Mutating a nanobody against a VbhA antitoxin domain protein

The target is the antitoxin VbhA domain-containing protein from Rhizobium sp. NFR07.

Target sequence: MTQERRRAVFETILKKTEERGDKFEDDPGFRASVEEWITGTIEISDLWERYRALCRMRQSAKAVIRSKLK

Starting nanobody (numbered sequentially, like the target): EVQLLESGGGLVQPGGSLRLSCAASGRISGFDVLAWFRQAPGKERELVSEIYSGGSTNYADSVKGRFTISRDNSKNTLYLQMNSLKPEDTAVYYCNAFRFGRRASMNYWGQGTLVTVSS

Here is the predicted structure of the unmutated complex.
């Protein structure tokens, strides 16, 4: 699949995410990973593994912050 | 919340055909990506094919021209038509459905269906 087609797919995903009342991810590191996928450097399975890793990191960071505020 | 169930696997001779189905318990139109993966004995799971919500498709080089991914949103079913099967296609095939979302991302896997290509 070409870069142009991957970018059109991404724009559709952005639009659908907003239409359902959610936000697409805005982390700069993850946004860079989306560009890697668009250019064909990684596949979609790699992209969502990176997204899941980001989500895990956030949950761990939230737990640590709450612990320190006690 | 969404269950995916693959079917259509079996034993087939080289050059034969199989059609895999992935029945979803919920609406598949709500996912950003629907995909087929496969895992052969002793190997890592690999992407076979994917279909995006806008209708665009992609295939691993090893299956291009032989496999066709499709979906029927009214039946909540994803398909993989596999033609010109080779022994190298022997694997457990998994259905995957994924949706992005900061609030409510989703990632579901089926249990798998076995495809064996052997003379």
């Amino acid at each position: 699949m070409t870069q142009e087609r991957r970018r059109a797919v991404f724009e559709t995903i952005l639009k659908k995410t907003e239409e359902r009342g959610d936000k697409f991810e805005d982390d700069p590191g993850f946004r860079a990973s989306v560009e890697e996928w668009i250019t064909g450097t990684i596949e979609i399975s790699d992209l969502w593994e990176r997204y899941r890793a980001l989500c895990r990191m956030r949950q761990s960071a939230k737990a640590v912050i709450r612990s320190k505020l006690k | 919340e969404v269950q995916l169930l693959e079917s259509g696997g079996g034993l087939v001779q080289p050059g034969g055909s199989l059609r895999l189905s992935c029945a979803a318990s919920g609406r598949i139109s709500g996912f950003d990506v629907l995909a087929w993966f496969r895992q052969a004995p002793g190997k890592e799971r690999e992407l076979v094919s994917e279909i995006y919500s806008g209708g665009s498709t992609n295939y691993a080089d090893s299956v291009k021209g032989r496999f066709t991914i499709s979906r029927d949103n009214s039946k909540n079913t994803l398909y993989l038509q596999m033609n010109s099967l080779k022994p190298e296609d022997t694997a457990v095939y998994y259905c995957n459905a994924f949706r992005f979302g900061r609030r409510a991302s989703m990632n579901y896997w089926g249990q798998g269906t076995l495809v064996t290509v052997s003379s």

All structures and binding outcomes here come from computed models of the complex, not from measurements.

1. What is the predicted effect on binding of mutating Asp32 to Asn and Phe98 to Gln in the starting nanobody? Result: Decline. Asn32 in CDR1 still touches target Ile13 but cannot keep the salt bridge to target Arg20. Gln98 in CDR3 still meets target Trp48, with a polar amide replacing an aromatic ring. Either mutation could be responsible. The starting nanobody remains the reference, the best design so far, on which each new design is built.

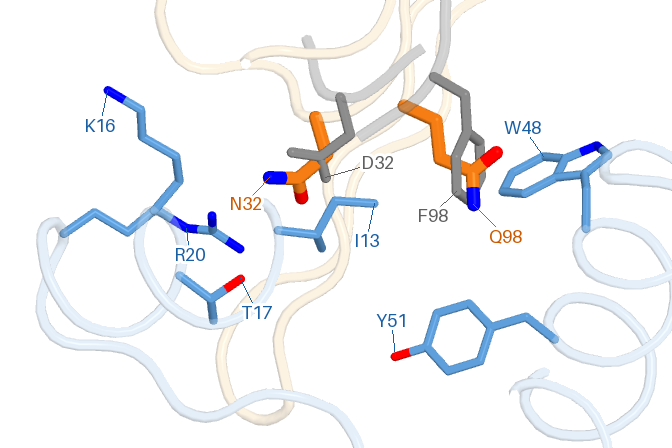
Asp32 to Asn and Phe98 to Gln near target Ile13, Arg20 and Trp48, with old side chains gray, new ones orange and target residues blue. Throughout, dashed lines are the polar contacts of just the one model drawn; some don't hold up in repeat predictions, and the text doesn't count them.

2. Would Arg99 to Lys, Phe100 to Lys and Asn107 to Ser be worth keeping? Result: No, predicted binding declines sharply. In the reference, these CDR3 residues rest against target Arg20, a hydrophobic patch (Ile13, Phe24, Phe30, Leu47) and Trp48, respectively. The variant cannot be placed reliably. A charged lysine in the hydrophobic patch is a plausible cause, though it is not tested alone.

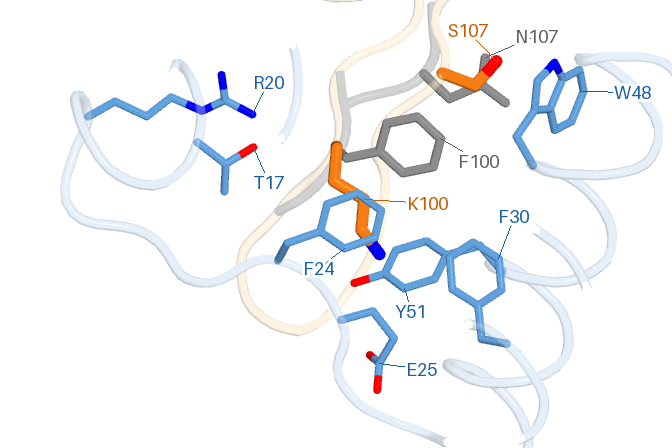
Phe100 to Lys and Asn107 to Ser, laid onto the reference pose near target Phe24, Phe30 and Trp48.

3. Is a design with Asp32 to Glu, Phe100 to Val and Arg103 to Gln worth synthesizing for tighter binding? Result: No, it is predicted to bind far worse. Glu32 preserves the salt bridge to target Arg20, but the smaller Val100 misses target Ile13, Phe30 and Leu47, and Gln103 drops a hydrogen bond to the backbone of target Gly21. The binder shifts position, possibly because the hydrophobic patch is underfilled.

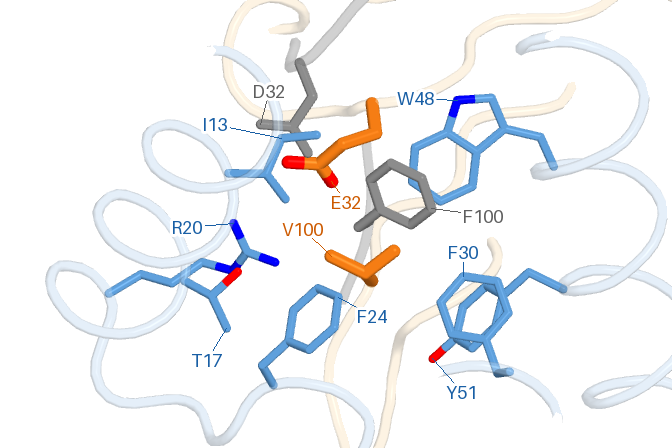
Phe100 to Val and Asp32 to Glu near target Arg20, Phe24 and Trp48.

4. With Asp32 to Glu and Tyr52 to Arg, would the complex be more or less stable? Result: Much less stable, by prediction. Tyr52 in CDR2 normally lies against target Val9 and Trp37, a nonpolar surface that probably suits a ring better than a charge. No dependable binding arrangement emerges, so the part played by Glu32 is unclear.

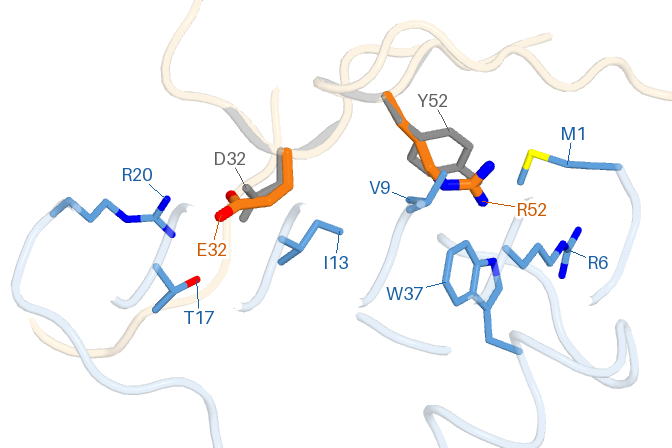
Tyr52 to Arg and Asp32 to Glu, laid onto the reference pose near target Val9, Arg20 and Trp37.

5. Which binds more strongly, the Phe100 to Leu design or the reference? Result: The reference, by a wide predicted margin. Leu100 keeps the backbone hydrogen bond to target Arg20 and touches target Phe24, Trp48 and Tyr51, but loses Ile13, Phe30 and Leu47. This single mutation suggests that being hydrophobic is not enough: the site seems to need the reach and flat shape of the phenyl ring.

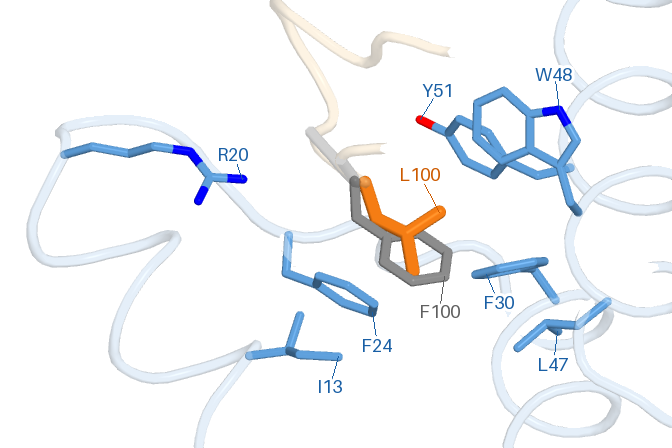
Phe100 to Leu among target Phe24, Phe30, Leu47 and Trp48.

6. In brief, what do Asp32 to Gly and Asn96 to Ser do to binding? Result: A steep predicted decline. Glycine removes the side chain that touches target Ile13 and pairs with target Arg20, and the model finds no convincing placement. Binder Asn96 has no consistent target contact, which makes position 32 the likelier cause.

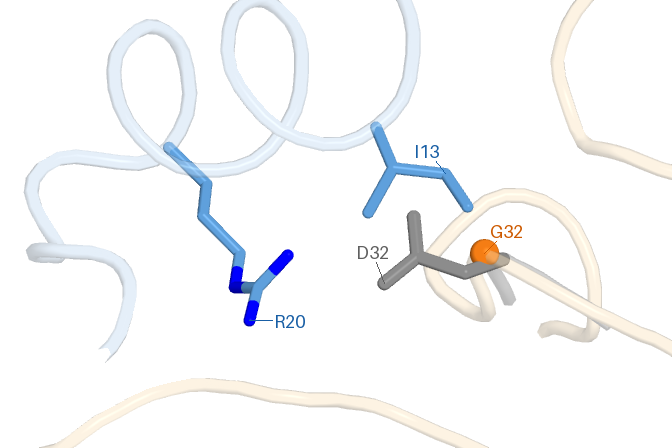
Asp32 to Gly beside target Ile13 and Arg20.

7. If Tyr52 to Ser, Gly101 to Asn and Ala104 to Gly were adopted, would they be worth keeping? Result: No, modelled binding falls greatly, and the binder's position becomes uncertain. Serine lacks the ring that covers target Val9 and Trp37. Binder Gly101 and Ala104 hydrogen bond through their backbones to target Tyr51 and Asp22, so replacing them may also disturb the shape of CDR3.

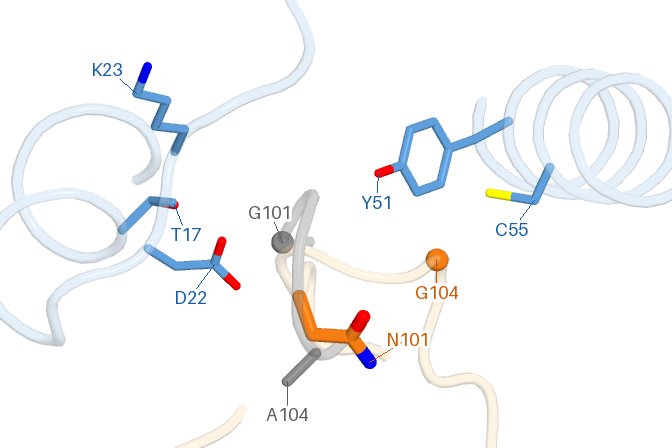
Gly101 to Asn and Ala104 to Gly, laid onto the reference pose near target Asp22 and Tyr51.

8. Is the Met106 to Gly design worth synthesizing if the goal is tighter binding? Result: Yes, likely so, as predicted binding improves. Neither residue at this CDR3 position makes steady contact with the target, so direct contacts do not explain the gain. Glycine may let the loop settle more comfortably. This design becomes the reference.

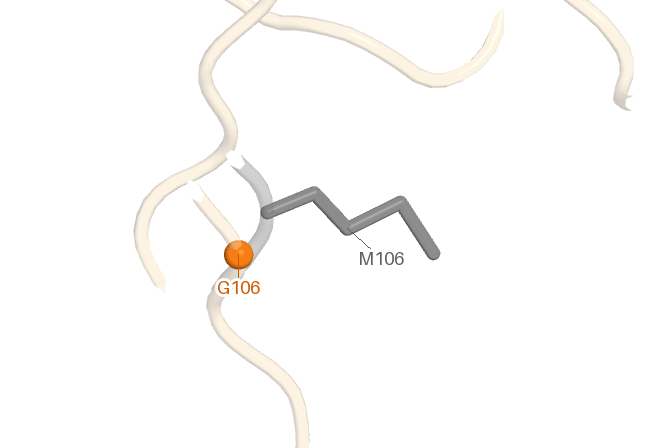
Met106 to Gly, with no target residue close enough to be drawn.

9. Would Gly30 to Ser, Phe31 to Ile and Ala104 to Lys make the complex more or less stable? Result: Less stable, in the model. Binder residue 30 still only grazes target Arg20, residue 31 still lacks a steady contact, and Lys104 keeps the backbone hydrogen bond to target Asp22. These unchanged contacts leave the decline unexplained, and the reference stands.

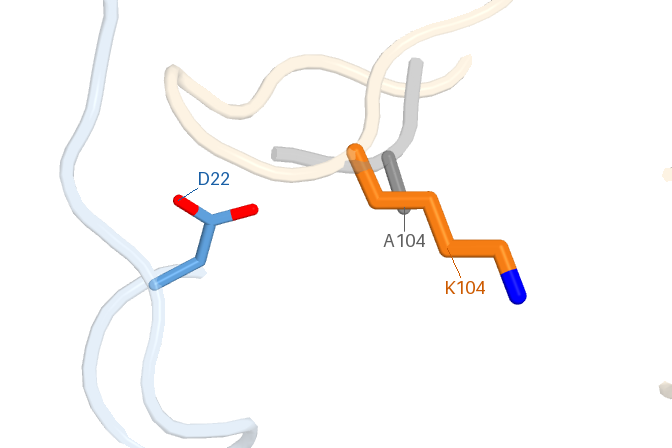
Ala104 to Lys beside target Asp22.

10. Rank Asp32 to Gly against the reference: which binds more strongly? Result: The reference is predicted to be far stronger. This mutation alone leaves the binder without a reliable placement. The lost contact with target Ile13 and salt bridge to target Arg20 probably matter, and glycine may also loosen CDR1.

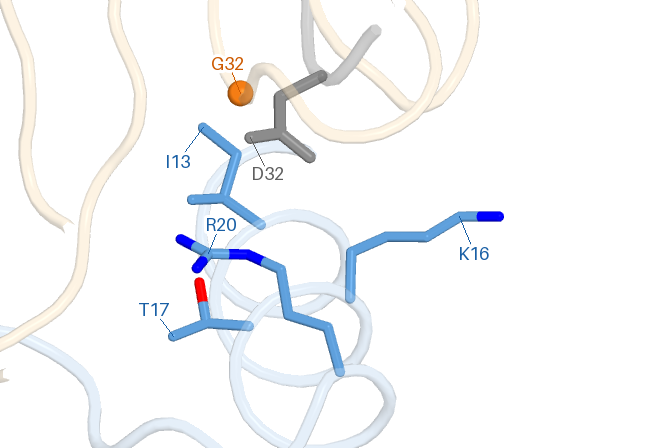
Asp32 to Gly near target Ile13, Lys16 and Arg20.

11. How would you sum up the binding consequence of Val33 to Leu with Arg99 to Glu? Result: A large predicted decline. Binder Arg99 lies against target Arg20 despite their like charges, so reversing its charge looks attractive, yet no credible complex forms in the model. Binder Val33 has no steady contact in this reference, but a larger leucine could crowd its neighbors. The two effects cannot be separated.

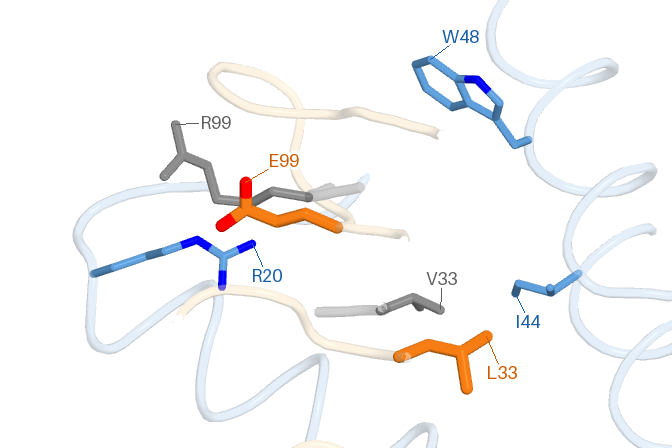
Arg99 to Glu and Val33 to Leu near target Arg20, Ile44 and Trp48.

12. Would Gly101 to Pro be worth keeping for binding purposes? Result: No, computed binding drops steeply. The backbone hydrogen bond to target Tyr51 disappears, plausibly because proline has no amide hydrogen and restricts the loop. Pro101 finds contacts with target Glu25, Phe30 and Tyr51, but the binder moves, and its Asp32 loses the salt bridge to target Arg20. New contacts do not necessarily repay lost ones.

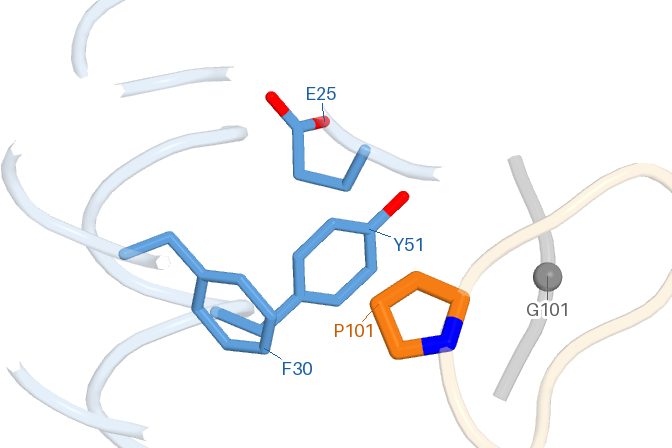
Gly101 to Pro near target Glu25, Phe30 and Tyr51, with the old binder laid onto the new pose.

13. For tighter binding, is a design with Gly30 to Ser and Asn107 to Gly worth making? Result: Yes, it is expected to bind better. Ser30 only brushes target Arg20, as glycine does, and Gly107 barely reaches target Trp48. Nearby binder Ser105, however, now rests against Trp48, perhaps helped by a more flexible CDR3. Neither mutation is tested alone, and both pass into the new reference.

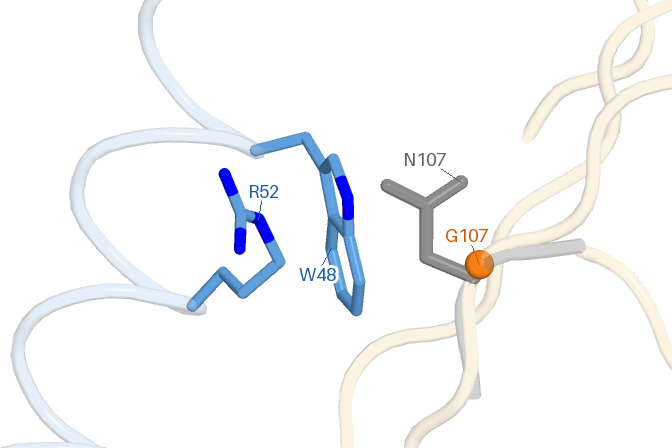
Asn107 to Gly near target Trp48 and Arg52.

14. If Arg99 to Ser and Phe100 to Tyr went into the binder, would the complex be more or less stable? Result: Far less stable, as modelled. Ser99 hardly reaches target Arg20. Tyr100 retains target Phe24, Phe30 and Tyr51 and forms new backbone hydrogen bonds, but loses Leu47, Trp48 and the bond to Arg20. Its hydroxyl may fit the patch poorly, though losing binder Arg99 could also be costly.

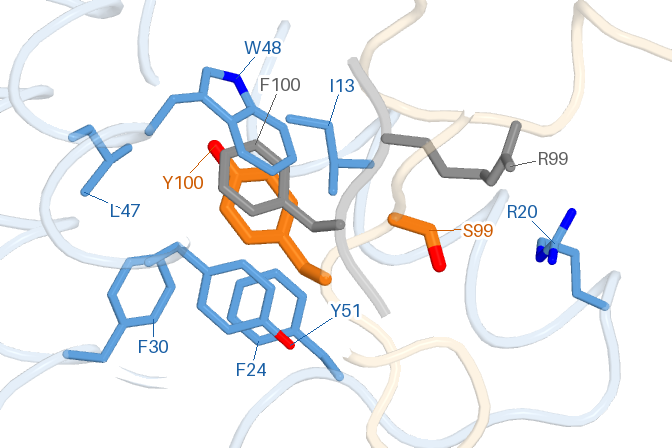
Phe100 to Tyr and Arg99 to Ser near target Arg20, Phe24, Phe30 and Leu47.

15. Which holds the target more strongly, the Tyr52 to Arg design or the reference? Result: The reference, and the predicted gap is large. Tyr52 now contacts target Met1, Val9, Trp37 and Ile44, whereas the arginine variant has no trustworthy placement. With the mutation isolated, a flexible, charged side chain appears a poor substitute for a ring on this hydrophobic surface.

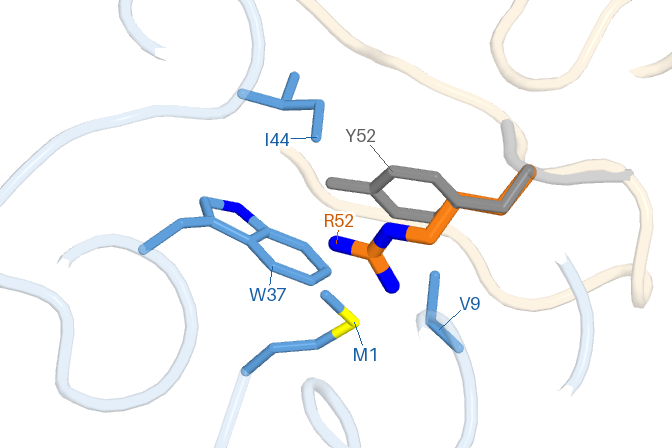
Tyr52 to Arg, laid onto the reference pose near target Met1, Val9, Trp37 and Ile44.

16. What is the predicted binding consequence of Ser53 to Thr, Ser56 to Asp and Ala104 to Arg? Result: Improvement. In CDR2, Thr53 has an extra methyl group and trades contact with target Lys16 for Thr12 and Ile13. Where Ser56 only skims target Arg5 and Val9, Asp56 forms a salt bridge with the first and presses against the second. Arg104 keeps the backbone bond to target Asp22. The CDR2 contacts offer a plausible explanation, although no mutation is isolated. All three join the reference.

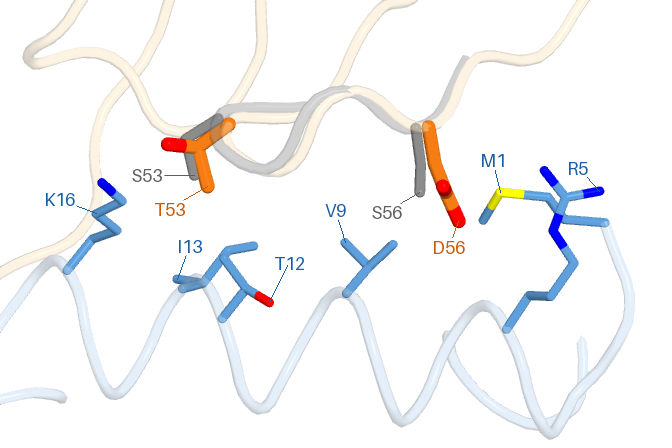
Ser53 to Thr and Ser56 to Asp near target Arg5, Val9, Thr12 and Ile13.

17. Would Tyr52 to Asn and Phe100 to Ala be worth adopting? Result: No, predicted binding is much weaker. Asn52 gains a hydrogen bond to target Trp48 but leaves Met1, Val9 and Trp37, while Ala100 misses target Phe30 and Leu47. The binder shifts, as might be expected when two aromatic anchors go at once.

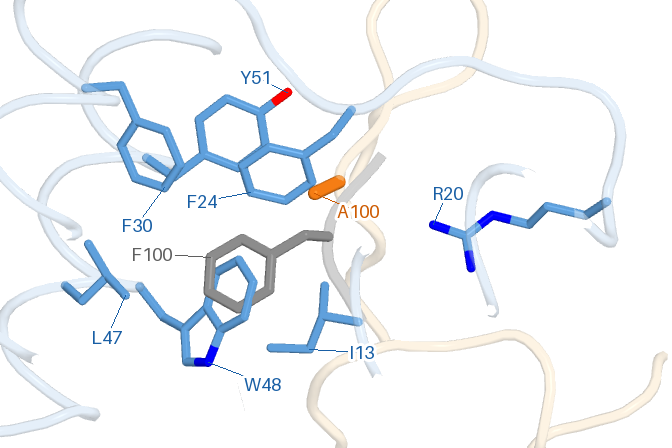
Phe100 to Ala among target Phe24, Phe30, Leu47 and Tyr51.

18. Is a design with Tyr52 to Leu and Gly107 to Thr worth synthesizing for tighter binding? Result: No, it is expected to bind far worse. Leu52 holds target Trp37 and Ile44 but loses Met1 and Val9, and binder Asp56 also parts from Val9. Thr107 only grazes target Trp48 and Arg52. Leucine probably covers too little surface, although threonine may also constrain CDR3.

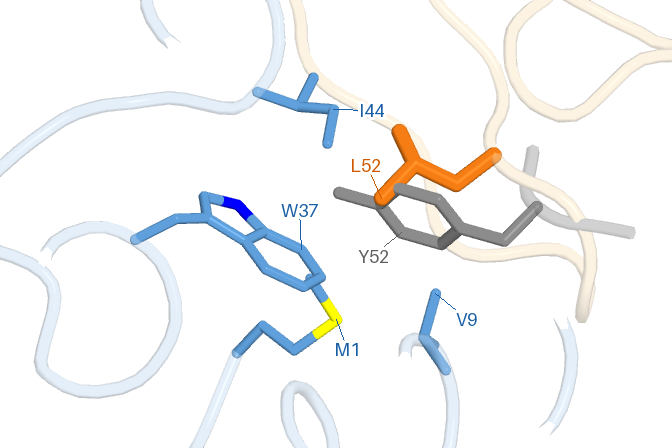
Tyr52 to Leu near target Met1, Val9, Trp37 and Ile44.

The best design overall is design 16, which carries Gly30 to Ser, Ser53 to Thr, Ser56 to Asp, Ala104 to Arg, Met106 to Gly and Asn107 to Gly. It is predicted to bind far better than the starting nanobody, and its interface is modelled with confidence.

Final sequence: EVQLLESGGGLVQPGGSLRLSCAASGRISSFDVLAWFRQAPGKERELVSEIYTGGDTNYADSVKGRFTISRDNSKNTLYLQMNSLKPEDTAVYYCNAFRFGRRRSGGYWGQGTLVTVSS

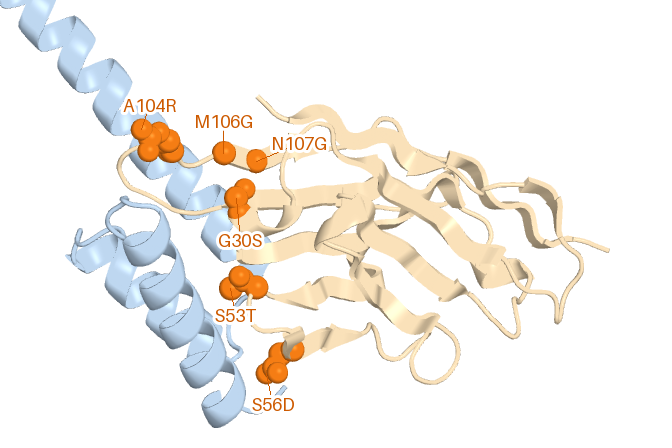
The whole final complex, with the target pale blue, the binder pale orange and side chains that differ from the start as orange spheres.

Against this target, the predictions favor two aromatic anchors on the binder. Phe100 fills the patch formed by target Phe24, Phe30, Leu47, Trp48 and Tyr51, and Tyr52 spans target Met1, Val9, Trp37 and Ile44. Binder Val33, Thr53 and Phe98 add packing around them. The favored design also sets acidic side chains opposite target arginines, with binder Asp32 facing Arg20 and binder Asp56 facing Arg5.

In CDR3, the predictions favor preserving the backbone hydrogen bonds from binder residues 100 to 104 to target Arg20, Asp22, Lys23 and Tyr51, an arrangement in which binder Arg102 pairs with target Glu25 and Asp26. Glycine is favored at binder positions 101 and 106 and, together with Ser30, at 107.

The predictions argue against smaller or charged replacements for either anchor, removing the side chain of binder Asp32, and proline at 101. Binder Arg99 is also best left alone despite the nearby positive charge: every design that replaces it fares far worse, though always alongside other mutations.